Computed effects of successive mutations in a nanobody against a Streptomyces acyl carrier protein

The target was an acyl carrier protein from Streptomyces, possibly a single domain of a larger protein, with the sequence: MSNPTHEQLYDRLVAVLQYLHDAPAEQLTPDATYAGLGVDSLTMVEISLRLERELGVEVTDTELSQDLSLAETVRLIESKLSADGPLHQTTA

The binder was a nanobody of 115 residues, which started as: QVQLQESGGGLVQAGGSLRLSCAVSGISISIYDMYWYRQAPGKQRELVAIIRSGKPPLYADSAKGRFTISRDNTKNTVYLQMDNLKPEDTAVYYCNAYRRGEDYWGQGTQVTVSS

Modelled complex:
Amino acid sequence: MSNPTHEQLYDRLVAVLQYLHDAPAEQLTPDATYAGLGVDSLTMVEISLRLERELGVEVTDTELSQDLSLAETVRLIESKLSADGPLHQTTA
Amino acid sequence: QVQLQESGGGLVQAGGSLRLSCAVSGISISIYDMYWYRQAPGKQRELVAIIRSGKPPLYADSAKGRFTISRDNTKNTVYLQMDNLKPEDTAVYYCNAYRRGEDYWGQGTQVTVSS
């Protein structure tokens, strides 16, 4: 399967958070941070583990900080999914 | 081949203690992240404790202050000391070794805490 869309990644992240962290769906907005949602350190590691196991992306618990928003998390995942790197040695 | 063998489970009264062991063969635990999970009947599997090289252990809120994860790299064994056990701790406990591309599980050990 090709890379998921931004919306698909966001929806998956929200579903993971609803499963791991009991917060009302109305609080799970793109601008919400993990700190603002009250997500603890173990849950942050669990999110990281699920991303690696399900998507094959390495998002460390250092990169997935308490101050990160849900939208920023999706952008971080997107950057990891395109991890062939934008830079190749080409002379066009 | 790689084998994770949990032991130390059993029946214990509320307030009691158990020490679980996860004896590992086929890999060196020193280069893996090691986890304890548990699964109670009718519930989803949940992460209980994590021990990673060079980092402090982490615990679920339900385990903090009562459970201690440790490892002995020379015996290639991970432990979960469980104190002040409660009936809600009743579950099958699984040891898991993870490193990118490598995900190994034990068969589990039953812990039953009677009220």

Proteins of this family carry growing acyl chains during biosynthesis. Residues are numbered sequentially along each chain, so the nanobody positions do not follow an antibody numbering scheme. The target site considered here combines helical residues (Y19, S41, L42, V45, E46, L49, E52 and R53) with loop residues (D40, G56, V57, E58 and D61). It therefore offers a greasy strip of leucine and valine, bordered by several acidic residues and one arginine. The structures and the outcomes below all come from a prediction model; no binding was measured. The model could not place the starting nanobody on the target with any reliability. Each variant was compared with the working design, meaning the best design up to that point.

Regarding the target, the R52Y, L58W, Y59L, Y98T variant was predicted to be a worse binder than the working design. The first three mutations lie in CDR2 and the fourth in CDR3. Neither version was placed reliably, so no contacts can be compared, and the result cannot be assigned to any one of the four. The working design kept R52, L58, Y59 and Y98.

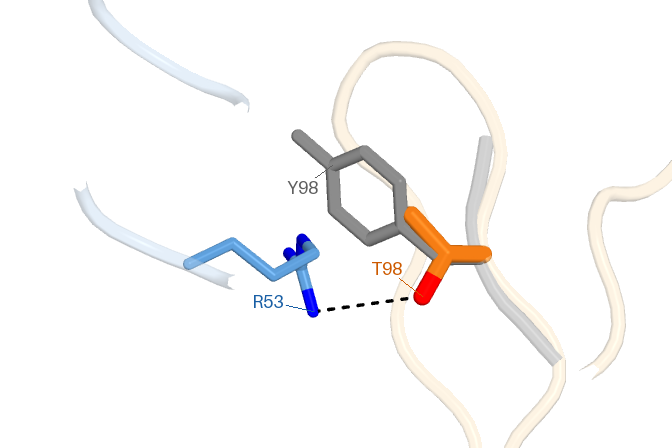
Close-up of Y98T, with the old side chain in gray, the new one in orange and target residue R53 in blue; the old binder is laid onto the new pose. These views use one predicted model apiece and draw its polar contacts as dashes; the text goes by what most predictions agree on, which may be fewer bonds.

R100Y, a single mutation in CDR3, was predicted to leave a weaker binder. It exchanged a positively charged side chain for an aromatic one. Here too the model settled on no dependable pose before or after the change, so the contacts do not explain the loss. R100 was retained.

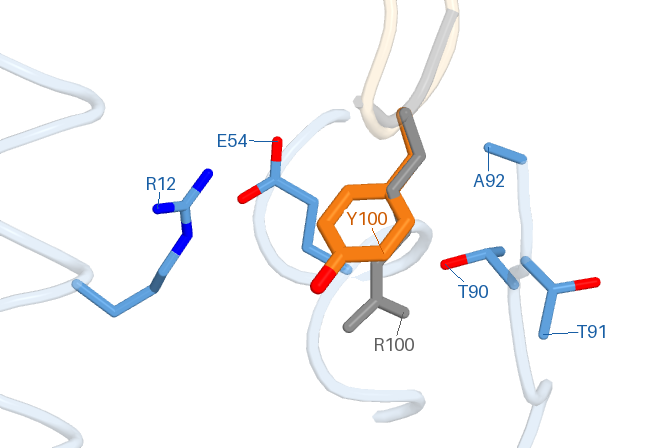
Close-up of R100Y, with the old binder laid onto the new pose and target residues R12, E54, T90, T91 and A92 drawn.

Bearing the N96Y substitution in CDR3, the nanobody was predicted to bind the target more strongly. N96 had no readable contacts, whereas Y96 lightly touched L49 and R53 of the target. A larger, aromatic side chain probably suits this spot, where a leucine lies beside an arginine, better than a small polar one. Y96 entered the working design.

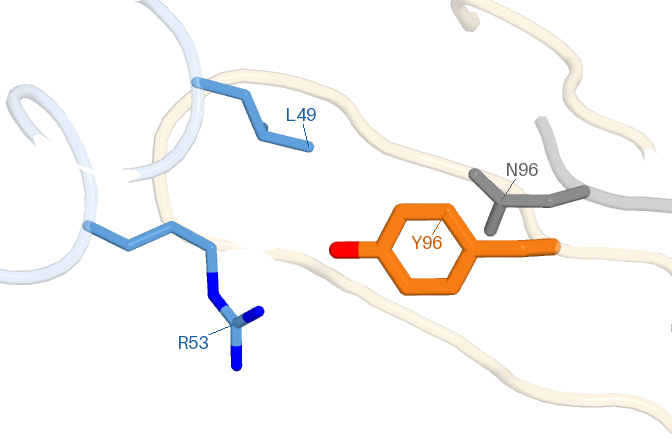
Close-up of N96Y, with target residues L49 and R53 drawn.

Regarding the target, the Y59N, R100L variant was predicted to be a much worse binder than the working design. Y59, in CDR2, had lightly touched L42, and R100, in CDR3, had lightly touched E52. The variant had no trustworthy pose. Leucine cannot offer E52 the positive charge of arginine, which may have contributed, but the two mutations were not separated. Both were dropped.

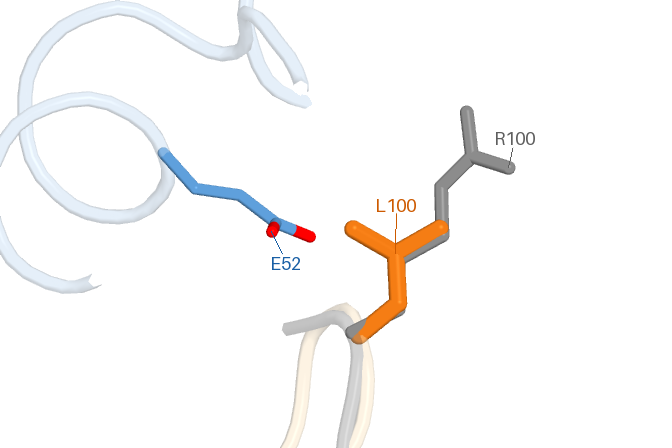
Close-up of R100L, with the variant laid onto the earlier design's pose and target residue E52 drawn.

Y35F in CDR1 and I50V in CDR2 were together predicted to leave a stronger binder. Y35 had packed against L49; F35 packed against both L49 and V45. V50 kept only light contact with L42 and V45, where I50 had packed more fully. Losing a polar hydroxyl beside two greasy residues plausibly helped at position 35, although the pair was tested only together. Both mutations were kept.

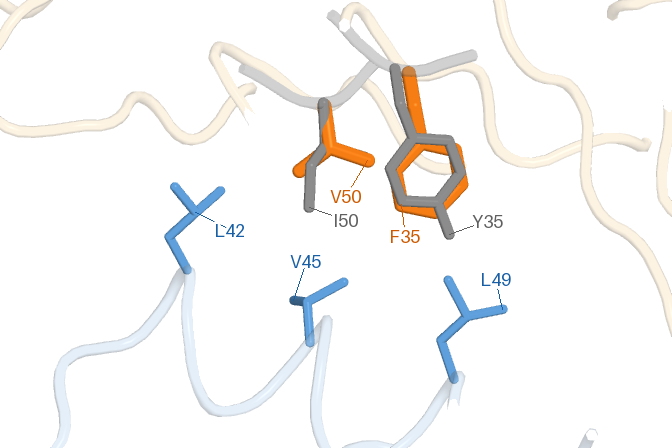
Close-up of Y35F and I50V, with target residues L42, V45 and L49 drawn.

Bearing the R52S and G101A substitutions, the nanobody was predicted to bind the target far less strongly. In the working design, R52 of CDR2 packed against V45 and formed a salt bridge with D61 of the target, while G101 of CDR3 only brushed L87. The variant lost its reliable pose. Serine is short and uncharged, so it could not replace the salt bridge, a likely part of the loss. R52 and G101 stayed.

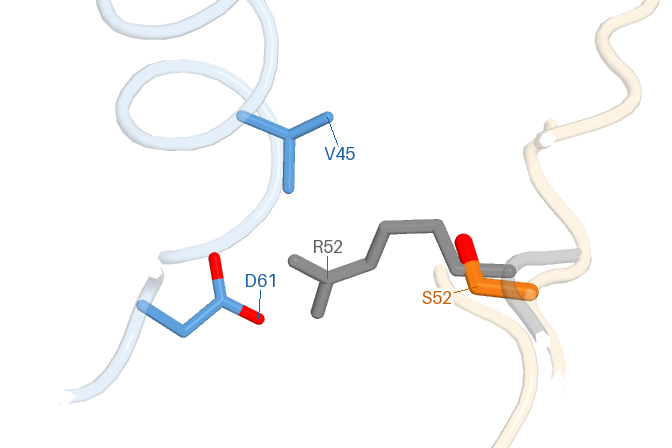
Close-up of R52S, with the variant laid onto the earlier design's pose and target residues V45 and D61 drawn.

Regarding the target, the Y59V, G101F variant was predicted to be a better binder than the working design. V59 touched L42 as lightly as Y59 had. F101 exchanged the slight contact with L87 for packing against E52, G56 and V57. Elsewhere, Y37 gained packing on E46 and V50 on L42, while Y98 lost its packing on E52. The larger nonpolar surface at position 101 probably contributed, though Y59V came with it. Both mutations were carried forward.

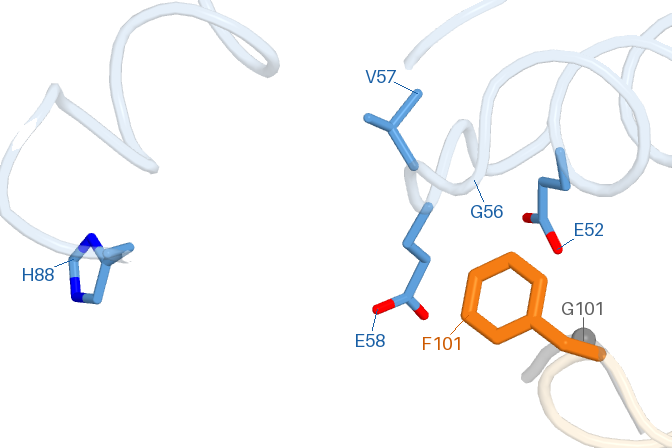
Close-up of G101F, with target residues E52, G56, V57, E58 and H88 drawn.

F35Y, V50I, Y96N and F101G, which restored the starting residues at four positions, were predicted to leave a much weaker binder. Before the change, F35 packed against V45 and L49, V50 against L42, and F101 against E52, G56 and V57, while Y96 formed a hydrogen bond with R53. No dependable pose remained. The likely cause is the combined loss of nonpolar and polar contacts, with no way to rank the four. None was adopted.

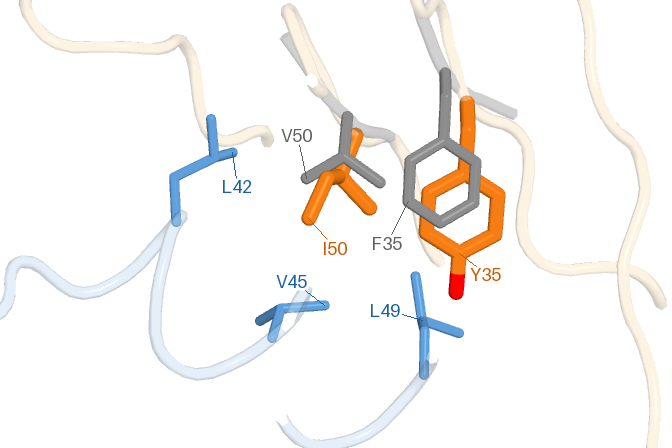
Close-up of F35Y and V50I, with target residues L42, V45 and L49 drawn.

Bearing the F35M and Y98L substitutions, the nanobody was predicted to bind the target far less strongly. M35 still packed against L49 but lost V45. L98, in CDR3, still packed against L49 and R53 but lost the hydrogen bond that Y98 had made to E52. F101 also lost its packing on E52. Leucine has no hydroxyl with which to satisfy that glutamate, a plausible part of the drop. The working design was unchanged.

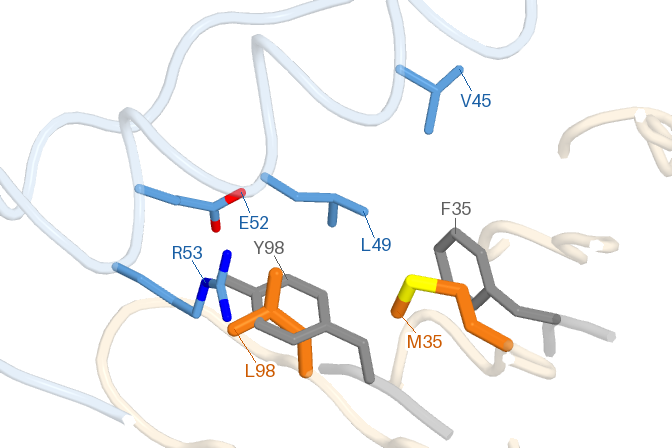
Close-up of Y98L and F35M, with target residues V45, L49, E52 and R53 drawn.

Regarding the target, the F35Y, Y96N variant was predicted to be a far worse binder than the working design. F35 had packed against V45 and L49, and Y96 had formed a hydrogen bond with R53. With both starting residues restored, the reliable pose disappeared. The loss of aromatic surface at position 96 may matter, but this pair does not show which mutation did the damage. F35 and Y96 remained.

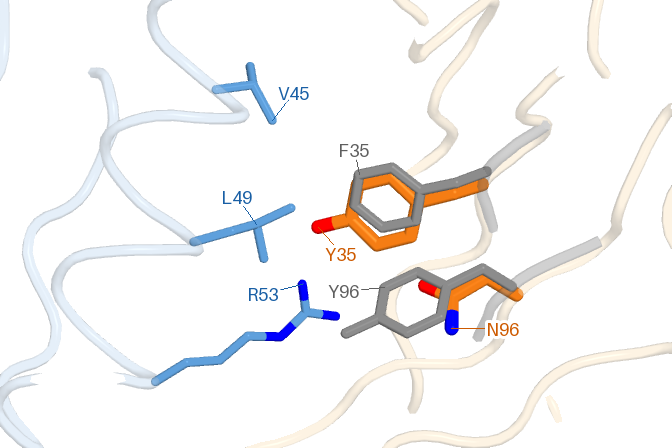
Close-up of F35Y and Y96N, with target residues V45, L49 and R53 drawn.

V59W in CDR2 and Y96E in CDR3 were predicted to leave a much weaker binder. V59 had only grazed L42, and Y96 had formed its hydrogen bond with R53. The variant had no dependable pose. Glutamate could in principle attract R53, but it would also put a charge near L49 and add to an acidic neighborhood, which may explain part of the loss. Neither mutation was kept.

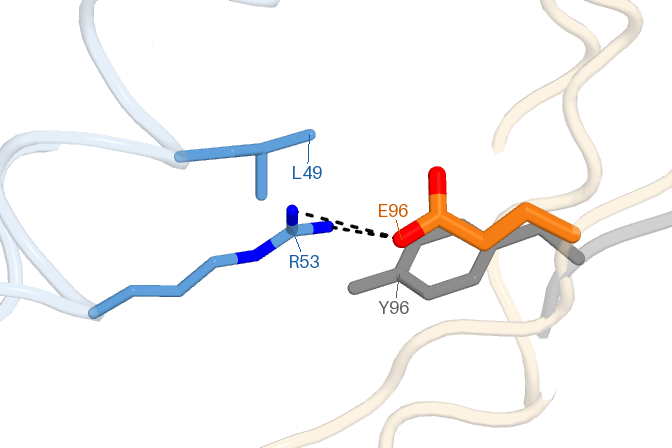
Close-up of Y96E, with target residues L49 and R53 drawn.

Bearing the K55A and F101G substitutions, the nanobody was predicted to bind the target less strongly. K55, in CDR2, had formed a salt bridge with D61 of the target; A55 made no lasting contact. G101 only grazed E52, where F101 had also packed against G56 and V57, and V50 lost its packing on L42. Removing a positive charge facing an aspartate is a likely cost, although F101G was changed alongside it. K55 and F101 were retained.

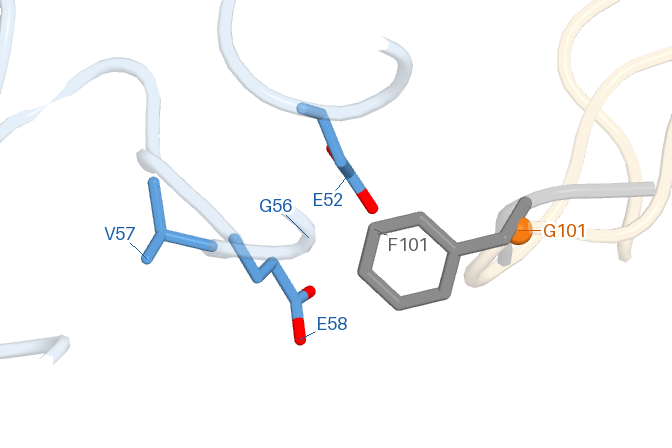
Close-up of F101G, with target residues E52, G56, V57 and E58 drawn.

Regarding the target, the L58M, Y96D, F101Y, D103W variant was predicted to be a far worse binder than the working design. L58 had packed against S41 and L42, Y96 had bonded to R53, F101 had packed against E52, G56 and V57, and D103 of CDR3 had formed a salt bridge with R53. The pose was no longer reliable. Tryptophan cannot supply the negative charge of D103, one probable reason among four changes. All four were dropped.

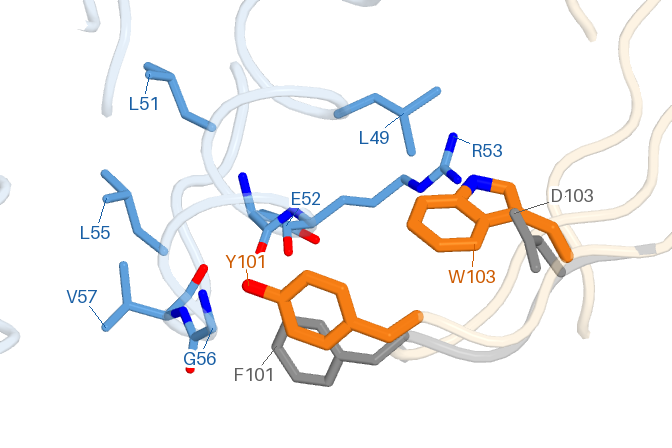
Close-up of F101Y and D103W, with the variant laid onto the earlier design's pose and target residues L49, L51, E52, R53, L55, G56 and V57 drawn.

R52L, L58K, Y98F and F101W were predicted to leave a much weaker binder. L52 still packed against V45 but lost the salt bridge with D61. K58 only skimmed S41, L42, V45 and D61. F98 kept its packing against L49 and R53 and gained some on E52, but lost the hydrogen bond to E52. W101 held no steady contact. Lost polar pairings probably outweighed the nonpolar contacts that survived. The working design stood.

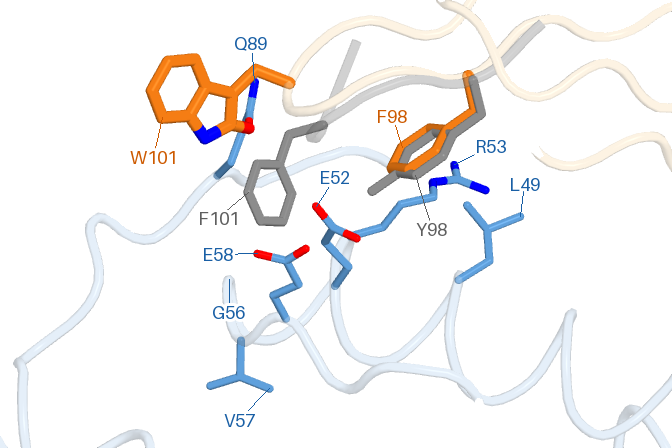
Close-up of F101W and Y98F, with target residues L49, E52, R53, G56, V57, E58 and Q89 drawn.

Bearing the D103F substitution alone, the nanobody was predicted to bind the target far less strongly. D103 had formed a salt bridge with R53, and with phenylalanine in its place the model gave no dependable pose. As nothing else was changed, the predicted loss belongs to this position, and the missing negative charge opposite R53 is the likeliest reason. D103 was kept.

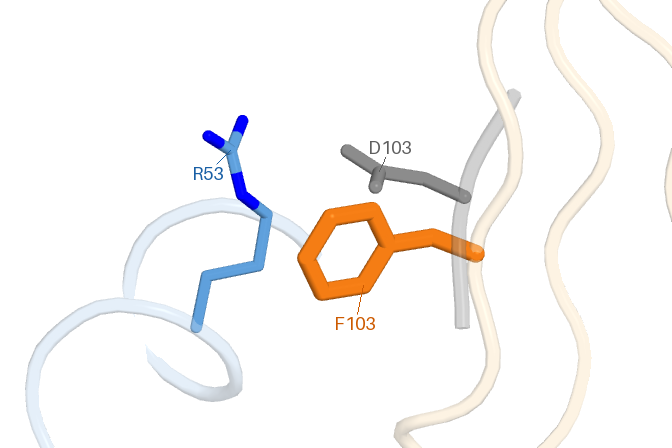
Close-up of D103F, with target residue R53 drawn.

Regarding the target, the Y32F, Y96F, R100Y, F101G variant was predicted to be a better binder than the working design. Position 32, in CDR1, made no steady contact before or after. F96 gave up the hydrogen bond to R53 and packed against L49. R100 had made no steady contact, but Y100 packed against E52, G56, V57 and E58 and formed a hydrogen bond to the backbone of G56. G101 released the patch F101 had covered. Y100 probably made up for that loss by combining aromatic surface with a polar group. All four mutations were carried forward.

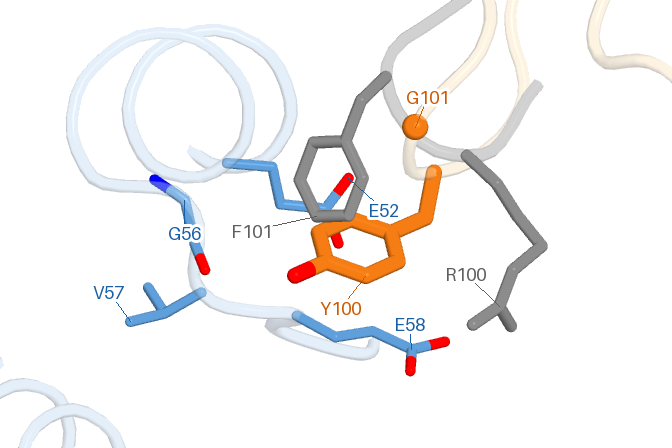
Close-up of R100Y and F101G, with target residues E52, G56, V57 and E58 drawn.

Y100G, tested alone, was predicted to leave a weaker binder. G100 only brushed E52, losing the packing on G56, V57 and E58 and the hydrogen bond to G56. F35 also lost its packing on V45, and F96 its packing on L49. Glycine has no side chain to fill the space, which probably accounts for the decline. Y100 stayed.

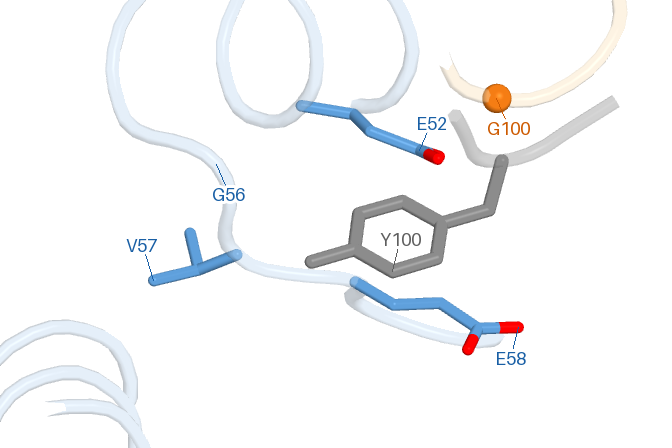
Close-up of Y100G, with target residues E52, G56, V57 and E58 drawn.

Bearing the F96I and Y100T substitutions, the nanobody was predicted to bind the target far less strongly. F96 had packed against L49, and Y100 had covered E52, G56, V57 and E58 while bonding to G56. The variant had no reliable pose. Threonine keeps a hydroxyl but lacks the aromatic ring, so it probably could not cover the same patch; the share due to F96I is unknown. Neither mutation was adopted.

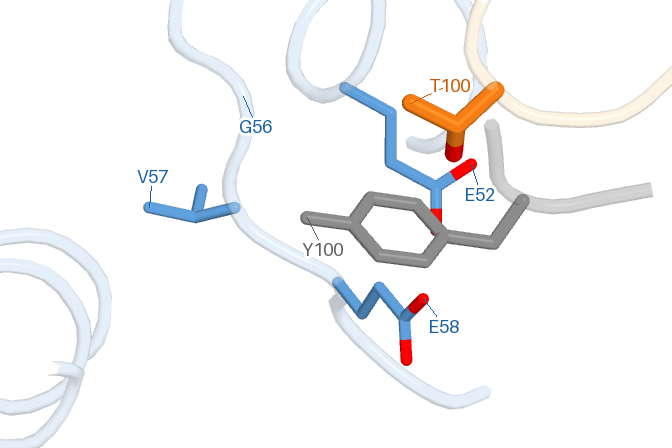
Close-up of Y100T, with target residues E52, G56, V57 and E58 drawn.

The best design overall was therefore the one that first carried Y100. It differs from the starting nanobody by Y32F, Y35F, I50V, Y59V, N96F and R100Y, and was predicted to bind far more strongly than the start, through an interface modelled with moderate confidence. Its sequence is: QVQLQESGGGLVQAGGSLRLSCAVSGISISIFDMFWYRQAPGKQRELVAVIRSGKPPLVADSAKGRFTISRDNTKNTVYLQMDNLKPEDTAVYYCFAYRYGEDYWGQGTQVTVSS

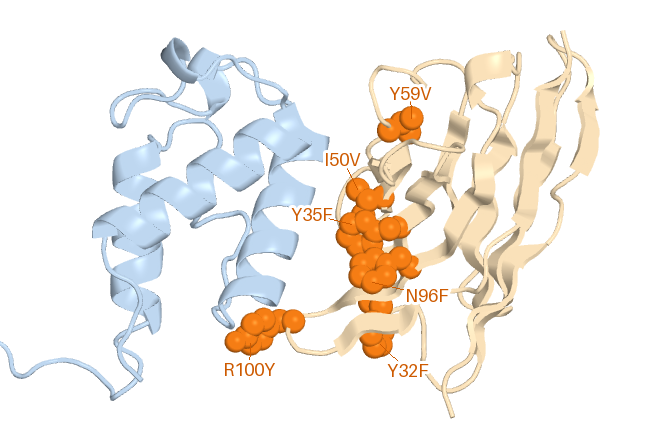
The whole final complex, with the target in pale blue, the binder in pale orange and the side chains that differ from the start as orange spheres.

The predictions favor a binder that covers the target's greasy strip and answers the charges around it. Against L42, V45 and L49, nonpolar side chains are favored: F35, V50, L58 and F96 fill this role, with L47 of the framework adding to it. Position 96 did best with an aromatic residue; asparagine, aspartate, glutamate and isoleucine all appeared in weaker designs, though only the original N96Y change was tested alone. Position 59 makes slight contact, and valine is acceptable there.

Charge should be matched to its partner. D103 facing R53 has the clearest support, since D103F alone was predicted to be very costly. R52 and K55 both pair with D61 of the target, and every variant that replaced either was predicted to be weaker, though always with other changes present. Y98, which packs against L49 and R53 and bonds to E52, likewise had no successful replacement, but was never tested alone.

Around E52, G56, V57 and E58, the predictions favor one well-placed aromatic residue with a polar group. Y100 served well in the final design, and Y100G alone weakened it, yet R100Y did not help the starting nanobody, so its value depends on the surrounding sequence. F101 appeared useful before Y100 was present, whereas glycine at 101 was compatible with Y100. The changes to avoid are those that remove the charges facing R53 or D61, place acidic groups at position 96, or shrink the side chain at position 100. One feature remains untested: the binder's own D61 lies near D40 of the target, where two negative charges would be expected to repel.